# Substitutions in a minibinder against a Halobacillus guanylyltransferase

The starting design is a helical minibinder of 76 residues, and the modelling cannot settle how it sits on its target, the adenosylcobinamide-phosphate guanylyltransferase of Halobacillus.

Target sequence: MEFVTGGAYNGKGKWVEEEWIDRHQEYTWINVKTQEAVLPDTNQLVLENIEFISKETEEGWAWLEPFITWENQHPQRRLLLIGTDMTKGMVPLEKSDRIWRDRTGFLYQMVMEEAEHAYVVWFGIAEQLK

Starting design: MTEAELRAMFRNQLRENGIDLSDGEFDYLWKNIKKNLGEFDSLEEAAKVQKEQMKDTERVKRLMETAQKQFAEENQ

Predicted complex (target, then binder):
């Protein structure tokens, strides 16, 4: 699995679409914020806005596990996770936003541990972290 | 504000941080930024985000090194 992060509005989605996706093959793009995530019938899956998993549950890694298993079942399957970096700036004023930030931090630690490759996108430019 | 004003402001912010790109290098960097301006509600919002991001000087330096490398590779 691969992970792309960075601040809001830094071009994470465009970089993934232009540089990561094999445009000669079908792909599935799911915005977790607005859509129900399901296992695809394509070999390329992008899950965007994964920080919104942490808004609904403390068990964000458990939520991801079916998709991780799906990728591991066939060598042609590729999973990419996109999540916004929430660690910049001041501590949020609302308690629920602080809980969300902390849950997201924990989720991203697990994702970074499992990722084969990871990137930070800033100003439309990707930096490979691993 | 205008796109040209944002471009000039970004180049000046880089210079204030000791980063003076060639015209070709800066045009390459700006081309990548310009692709993503549509993600903002306004150019004023883009300018605010850009200004906050420029405060992380070590990350900005690494980003510019990456941009310079990518520019050099694209022009071979």
């Amino acid at each position: 699995m691969e992970f792309v992060t960075g601040g809001a509005y830094n071009g994470k989605g465009k970089w993934v679409e232009e540089e990561w996706i094999d445009r000669h093959q079908e792909y599935t793009w799911i915005n977790v914020k607005t859509q129900e995530a399901v296992l695809p019938d394509t070999n390329q899956l992008v899950l965007e806005n994964i920080e919104f998993i942490s808004k609904e549950t403390e068990e964000g890694w458990a939520w991801l596990e079916p998709f991780i298993t799906w990728e591991n079942q066939h060598p042609q399957r590729r999973l990419l996770l996109i999540g916004t970096d929430m660690t910049k700036g001041m501590v949020p004023l609302e308690k629920s936003d602080r809980i969300w930030r902390d849950r997201t931090g924990f989720l991203y630690q697990m994702v970074m541990e499992e990722a084969e490759h990871a990137y930070v996108v800033w100003f439309g430019i990707a930096e490979q972290l691993k | 504000m205008t796109e040209a004003e944002l471009r000039a402001m970004f180049r000046n912010q880089l210079r204030e941080n000791g980063i003076d790109l060639s015209d070709g290098e800066f045009d390459y960097l700006w081309k990548n930024i310009k692709k993503n301006l549509g993600e903002f509600d306004s150019l004023e919002e883009a300018a605010k985000v850009q200004k906050e991001q420029m405060k992380d000087t070590e990350r900005v330096k690494r980003l510019m090194e990456t941009a310079q490398k990518q520019f050099a590779e694209e022009n071979q």

All structures and changes in binding described here are computed predictions, not laboratory measurements. Each trial makes one substitution in the parent, meaning the best design up to that point.

## 1. Phenylalanine in place of Leu63

Leu63 lies in the binder's fourth helix, with no assignable partners while the parent's placement is uncertain. Predicted binding is essentially unaffected by phenylalanine here. The variant is just as hard to place, so a larger hydrophobic group alone seems insufficient to seat the binder.

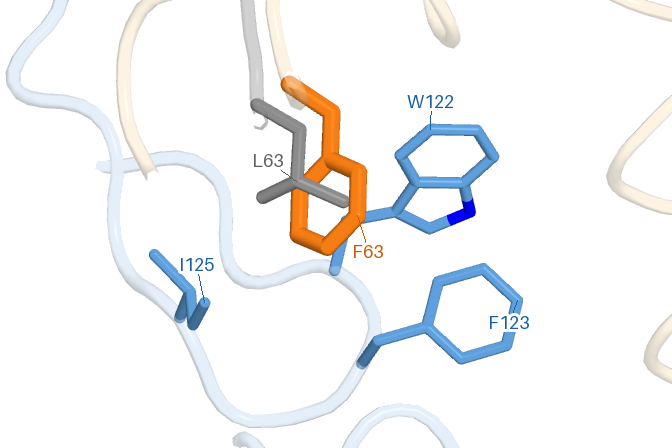
Phenylalanine (orange) in place of Leu63 (gray), with target residues Trp122, Phe123 and Ile125 in blue. Throughout, dashed lines are the polar contacts of just the one model drawn; the text counts only contacts that most of the models share.

## 2. Glutamine in place of Asn32

Asn32, in the second helix, likewise has no defined contacts. In the glutamine variant, the modelled interaction stays about the same. Gln32 rests against the target's Ile125, but lengthening the amide side chain by a methylene apparently adds little.

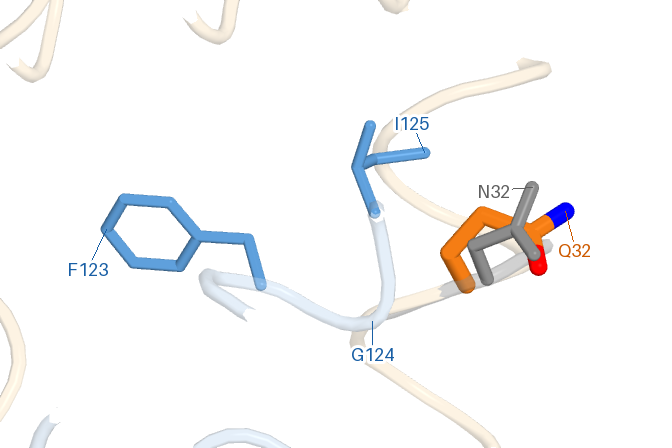
Glutamine in place of Asn32, with target Phe123, Gly124 and Ile125.

## 3. Isoleucine in place of Phe10

This substitution removes an aromatic ring from the first helix, where its partners are unresolved. The variant shows much the same predicted binding. Ile10 makes no consistent contact with the target, which leaves little to interpret.

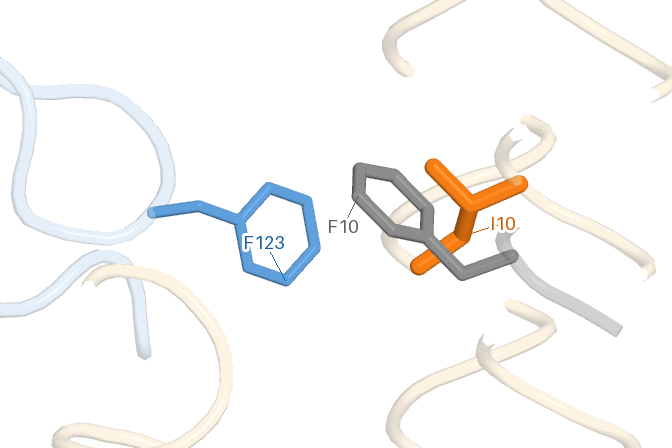
Isoleucine in place of Phe10, with target Phe123.

## 4. Tryptophan in place of Glu39

Glu39 sits at the end of the second helix, in no settled position against the target. Putting tryptophan here is expected to make binding weaker. The variant cannot be placed reliably either, so contacts do not reveal whether the added bulk or the lost charge is responsible.

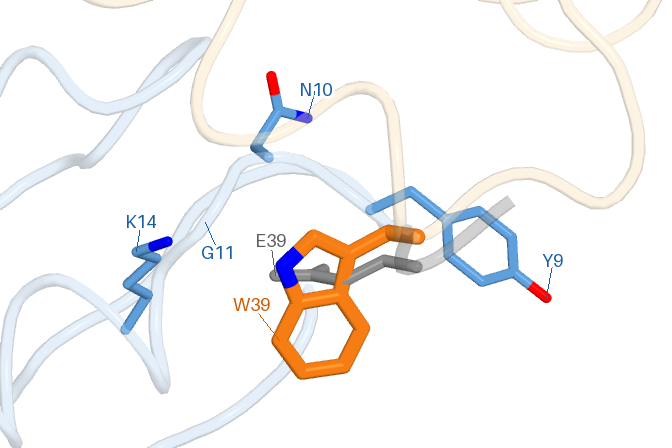
Tryptophan in place of Glu39, with target Tyr9, Asn10, Gly11 and Lys14.

## 5. Leucine in place of Ile33

Ile33 is another second-helix residue without established partners. When leucine is modelled there, the complex is about as stable as before. Its arrangement remains uncertain, and moving the side chain's branch point seems to matter little.

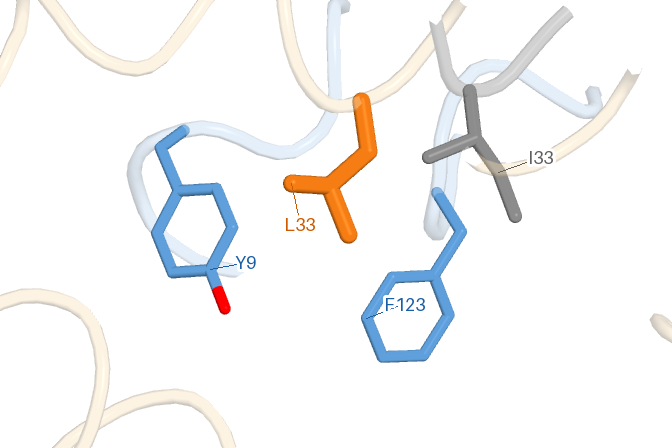
Leucine in place of Ile33, with target Tyr9 and Phe123.

## 6. Tyrosine in place of Phe40

Phe40, its contacts also undefined, occupies the loop after the second helix. Tyrosine against the parent is a tie in predicted binding. The added hydroxyl does not resolve where the binder sits.

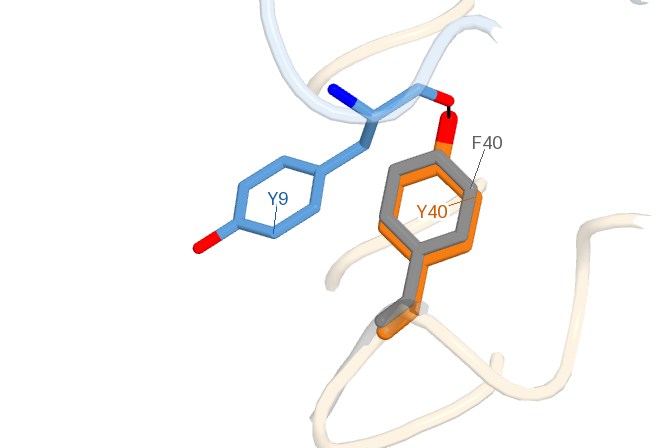
Tyrosine in place of Phe40, with target Tyr9.

## 7. Lysine in place of Leu63

Here a positive charge replaces Leu63 of the fourth helix, whose partners are still unknown. Predicted binding is diminished by it. There is no dependable geometry to explain why, although the tolerance of phenylalanine suggests that this position prefers a hydrophobic residue.

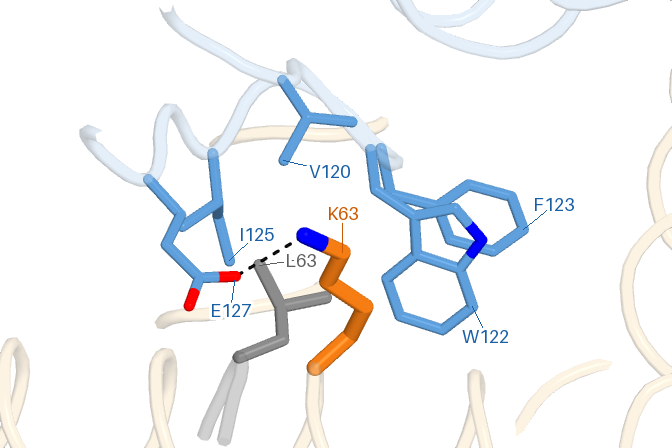
Lysine in place of Leu63, with target Trp122, Phe123, Ile125 and Glu127.

## 8. Valine in place of Ile33

Valine keeps the beta branch of the still unplaced Ile33 but is a carbon smaller. In this variant, the computed interaction is preserved. Val33 touches the target's Phe123, evidently without much benefit, and the starting design remains the parent.

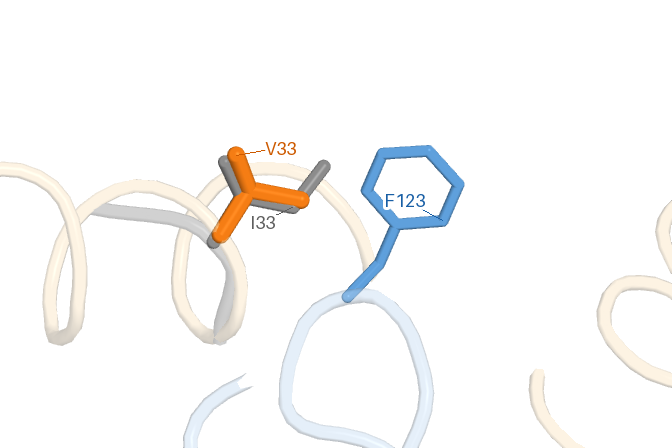
Valine in place of Ile33, with target Phe123.

## 9. Threonine in place of Asn36

Asn36 lies a turn further along the second helix and has no reliable contacts in the parent. The threonine variant shows greatly improved predicted binding and becomes the new parent.

Thr36 nestles against Asn10 and Gly11 in a target loop. Glycine leaves the main chain accessible, and a compact, branched side chain may fit that surface better than an amide does. Since the old placement is uncertain, this remains an inference.

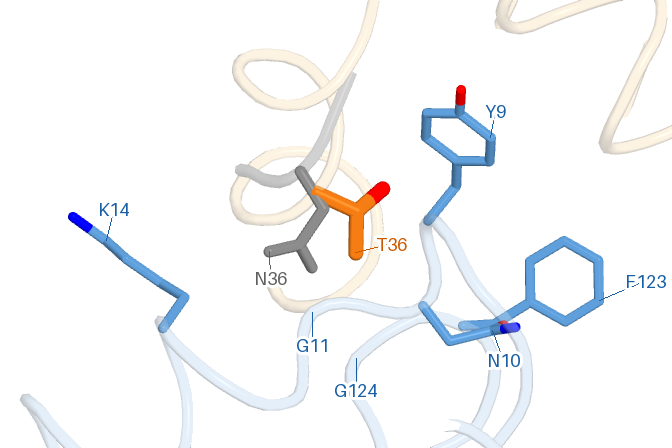
Threonine in place of Asn36, with target Tyr9, Asn10, Gly11 and Phe123.

## 10. Isoleucine in place of Leu63

With Thr36 present, Leu63 contacts the target's Trp122, Phe123 and Ile125. Substituting isoleucine is expected to make binding tighter, and it is carried forward.

Ile63 keeps Trp122 and Ile125 but leaves Phe123. That target ring now meets the binder's Val60 and Met64 instead of Gln50 and Met54, while the binder's Ala67 reaches target Ile125. The branched hydrophobe probably lets the fourth helix lie more snugly along this patch. Phenylalanine and lysine were tried in a different parent, so comparison with them is indirect.

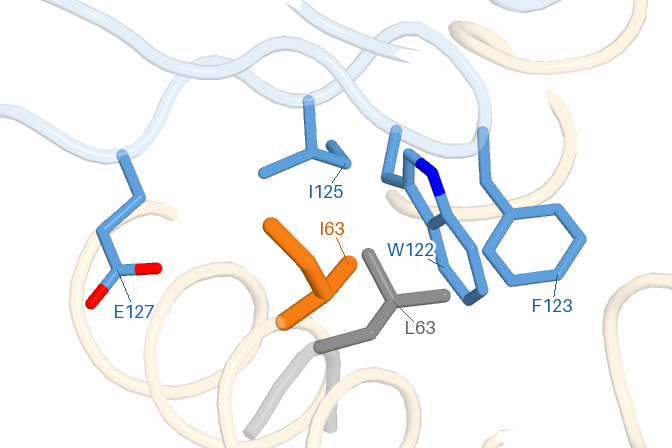
Isoleucine in place of Leu63, with target Trp122, Phe123, Ile125 and Glu127.

## 11. Threonine in place of Val49

Val49, in the third helix, leans on the target's Tyr9. When the similarly shaped but polar threonine is modelled, the stability of the complex is essentially unchanged. Thr49 holds no persistent contact with the target, suggesting that the valine contact contributes little. The parent keeps valine.

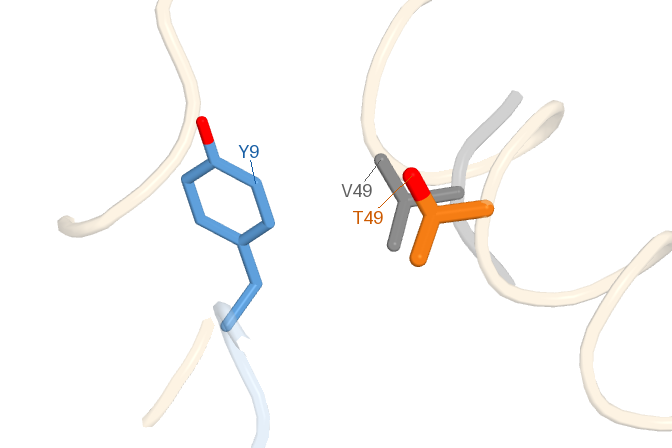
Threonine in place of Val49, with target Tyr9.

## 12. Methionine in place of Gln53

Gln53, also in the third helix, hydrogen-bonds to the target's Asn10 and lies against Trp122 and Phe123. Between methionine and the parent, the predicted advantage goes to the parent. Met53 touches the same residues, but the hydrogen bond is gone. The likely lesson is that this site needs a polar tip as well as enough bulk to fill it.

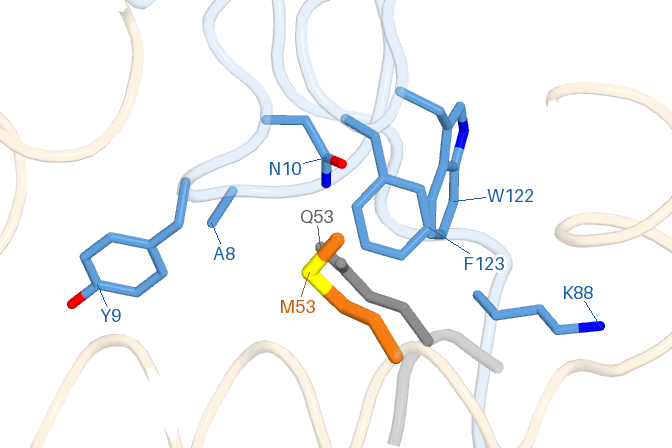
Methionine in place of Gln53, with target Asn10, Trp122 and Phe123.

## 13. Histidine in place of Asn32

In the current parent, Asn32 sits against the target's Gly124 and Ile125. Modelled binding is about the same with histidine, so asparagine stays. His32 meets the same partners, and together with the glutamine result this suggests a position that tolerates various polar side chains.

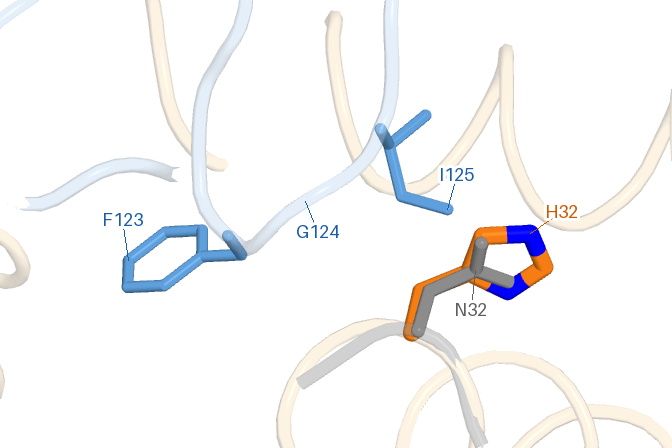
Histidine in place of Asn32, with target Phe123, Gly124 and Ile125.

## 14. Threonine in place of Arg59

Arg59, in the fourth helix, lies against the target's Trp122. In the threonine variant, the predicted interaction is maintained, and the parent is unchanged. Thr59 still reaches the tryptophan, so arginine's length and charge appear dispensable in this background.

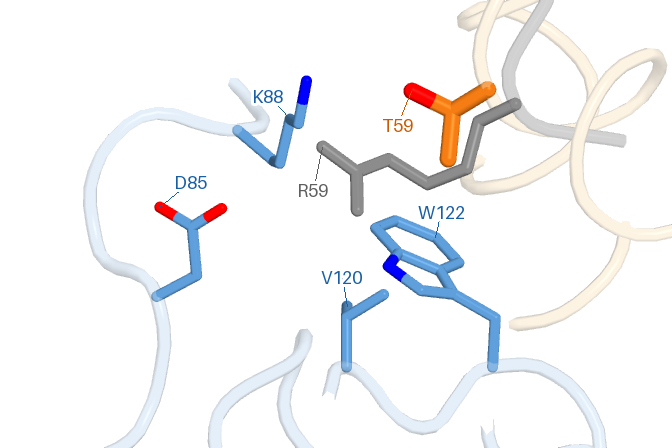
Threonine in place of Arg59, with target Asp85, Lys88, Val120 and Trp122.

## 15. Lysine in place of Ile33

Ile33 of the second helix now rests on the target's Phe123. The lysine variant shows far stronger predicted binding and takes over as parent.

Lys33 retains that contact, and its backbone forms a hydrogen bond with the backbone of Phe123. Elsewhere in the binder, Gln53 gains a hydrogen bond to the main chain of target Tyr9, Met54 returns to target Phe123, and Arg59 reaches target Val120.

No salt bridge appears for the lysine, so its shape may matter more than its charge: a flexible, unbranched chain could let the backbones approach. The neutral results with leucine and valine, both branched, fit that reading, though they come from the starting design.

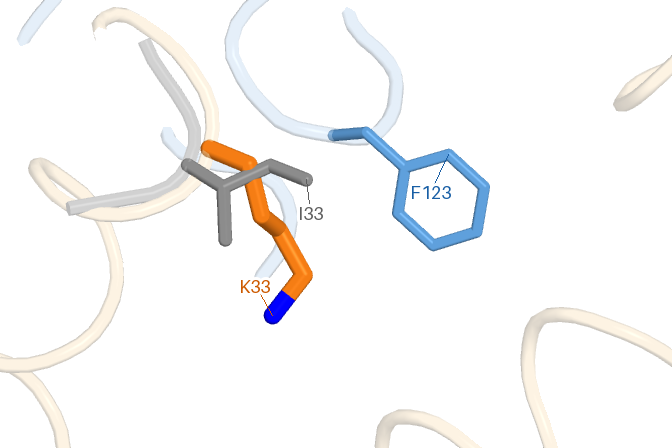
Lysine in place of Ile33, with target Phe123.

## 16. Tyrosine in place of Phe40

In this parent, the loop residue Phe40 contacts the target's Tyr9. Adding the tyrosine hydroxyl is expected to make binding weaker, so phenylalanine stays.

Tyr40 still touches Tyr9 and gains a hydrogen bond to its backbone, but the binder's Gln53 loses its bond to the backbone of target Ala8. The new bond may come at the expense of a better arrangement nearby. The same substitution is neutral in trial 6, showing how an outcome can depend on the parent.

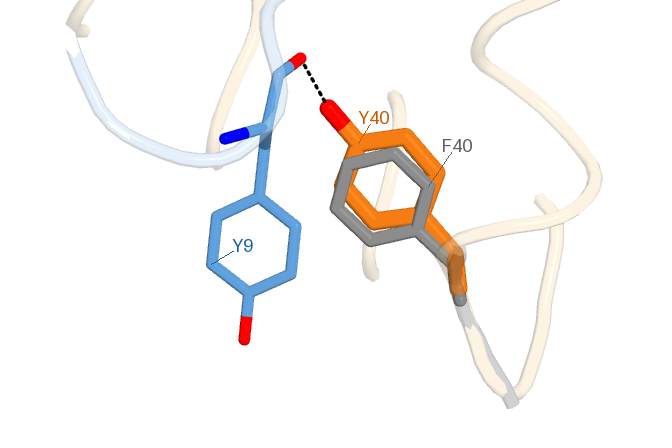
Tyrosine in place of Phe40, with target Tyr9.

## The best design and what the target wants

The best design carries Thr36, Ile63 and Lys33. Its predicted binding is far better than that of the start, and its interface is modelled with confidence.

Final sequence: MTEAELRAMFRNQLRENGIDLSDGEFDYLWKNKKKTLGEFDSLEEAAKVQKEQMKDTERVKRIMETAQKQFAEENQ

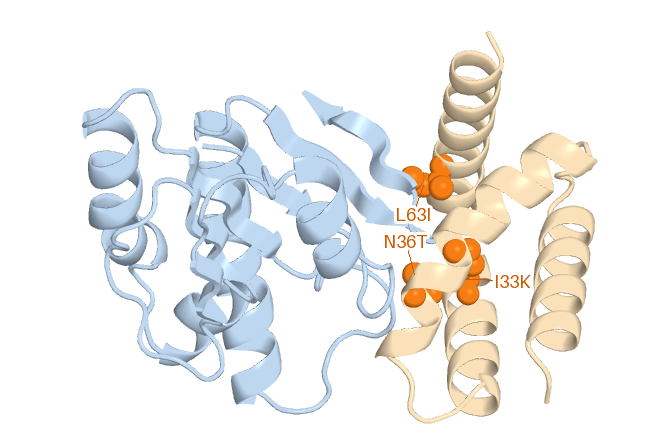
The whole final complex, with the target pale blue, the binder pale orange, and the substituted side chains Lys33, Thr36 and Ile63 as orange spheres.

The predictions favor a binder that covers the target's hydrophobic Trp122, Phe123 and Ile125 while hydrogen-bonding to its loop from Ala8 to Gly11. The binder's Phe10, Met54, Val60 and Met64 gather around target Phe123, and its Leu29 and Ala67 meet target Ile125. Salt bridges join binder Lys35 to target Glu18, binder Asp56 to target Lys88, and binder Arg59 and Arg62 to target Glu127, although no trial establishes their worth.

On the binder, the clearest predicted preferences are for compact threonine at 36, long unbranched lysine at 33, hydrophobic isoleucine at 63, and the hydrogen-bonding glutamine at 53, which links the two target patches. Positions 32, 49 and 59 tolerate the alternatives tried. The predictions argue against methionine at 53 and, once the interface has formed, tyrosine at 40. They also disfavor tryptophan at 39 and lysine at 63, though both were tried only while the binder's placement was uncertain.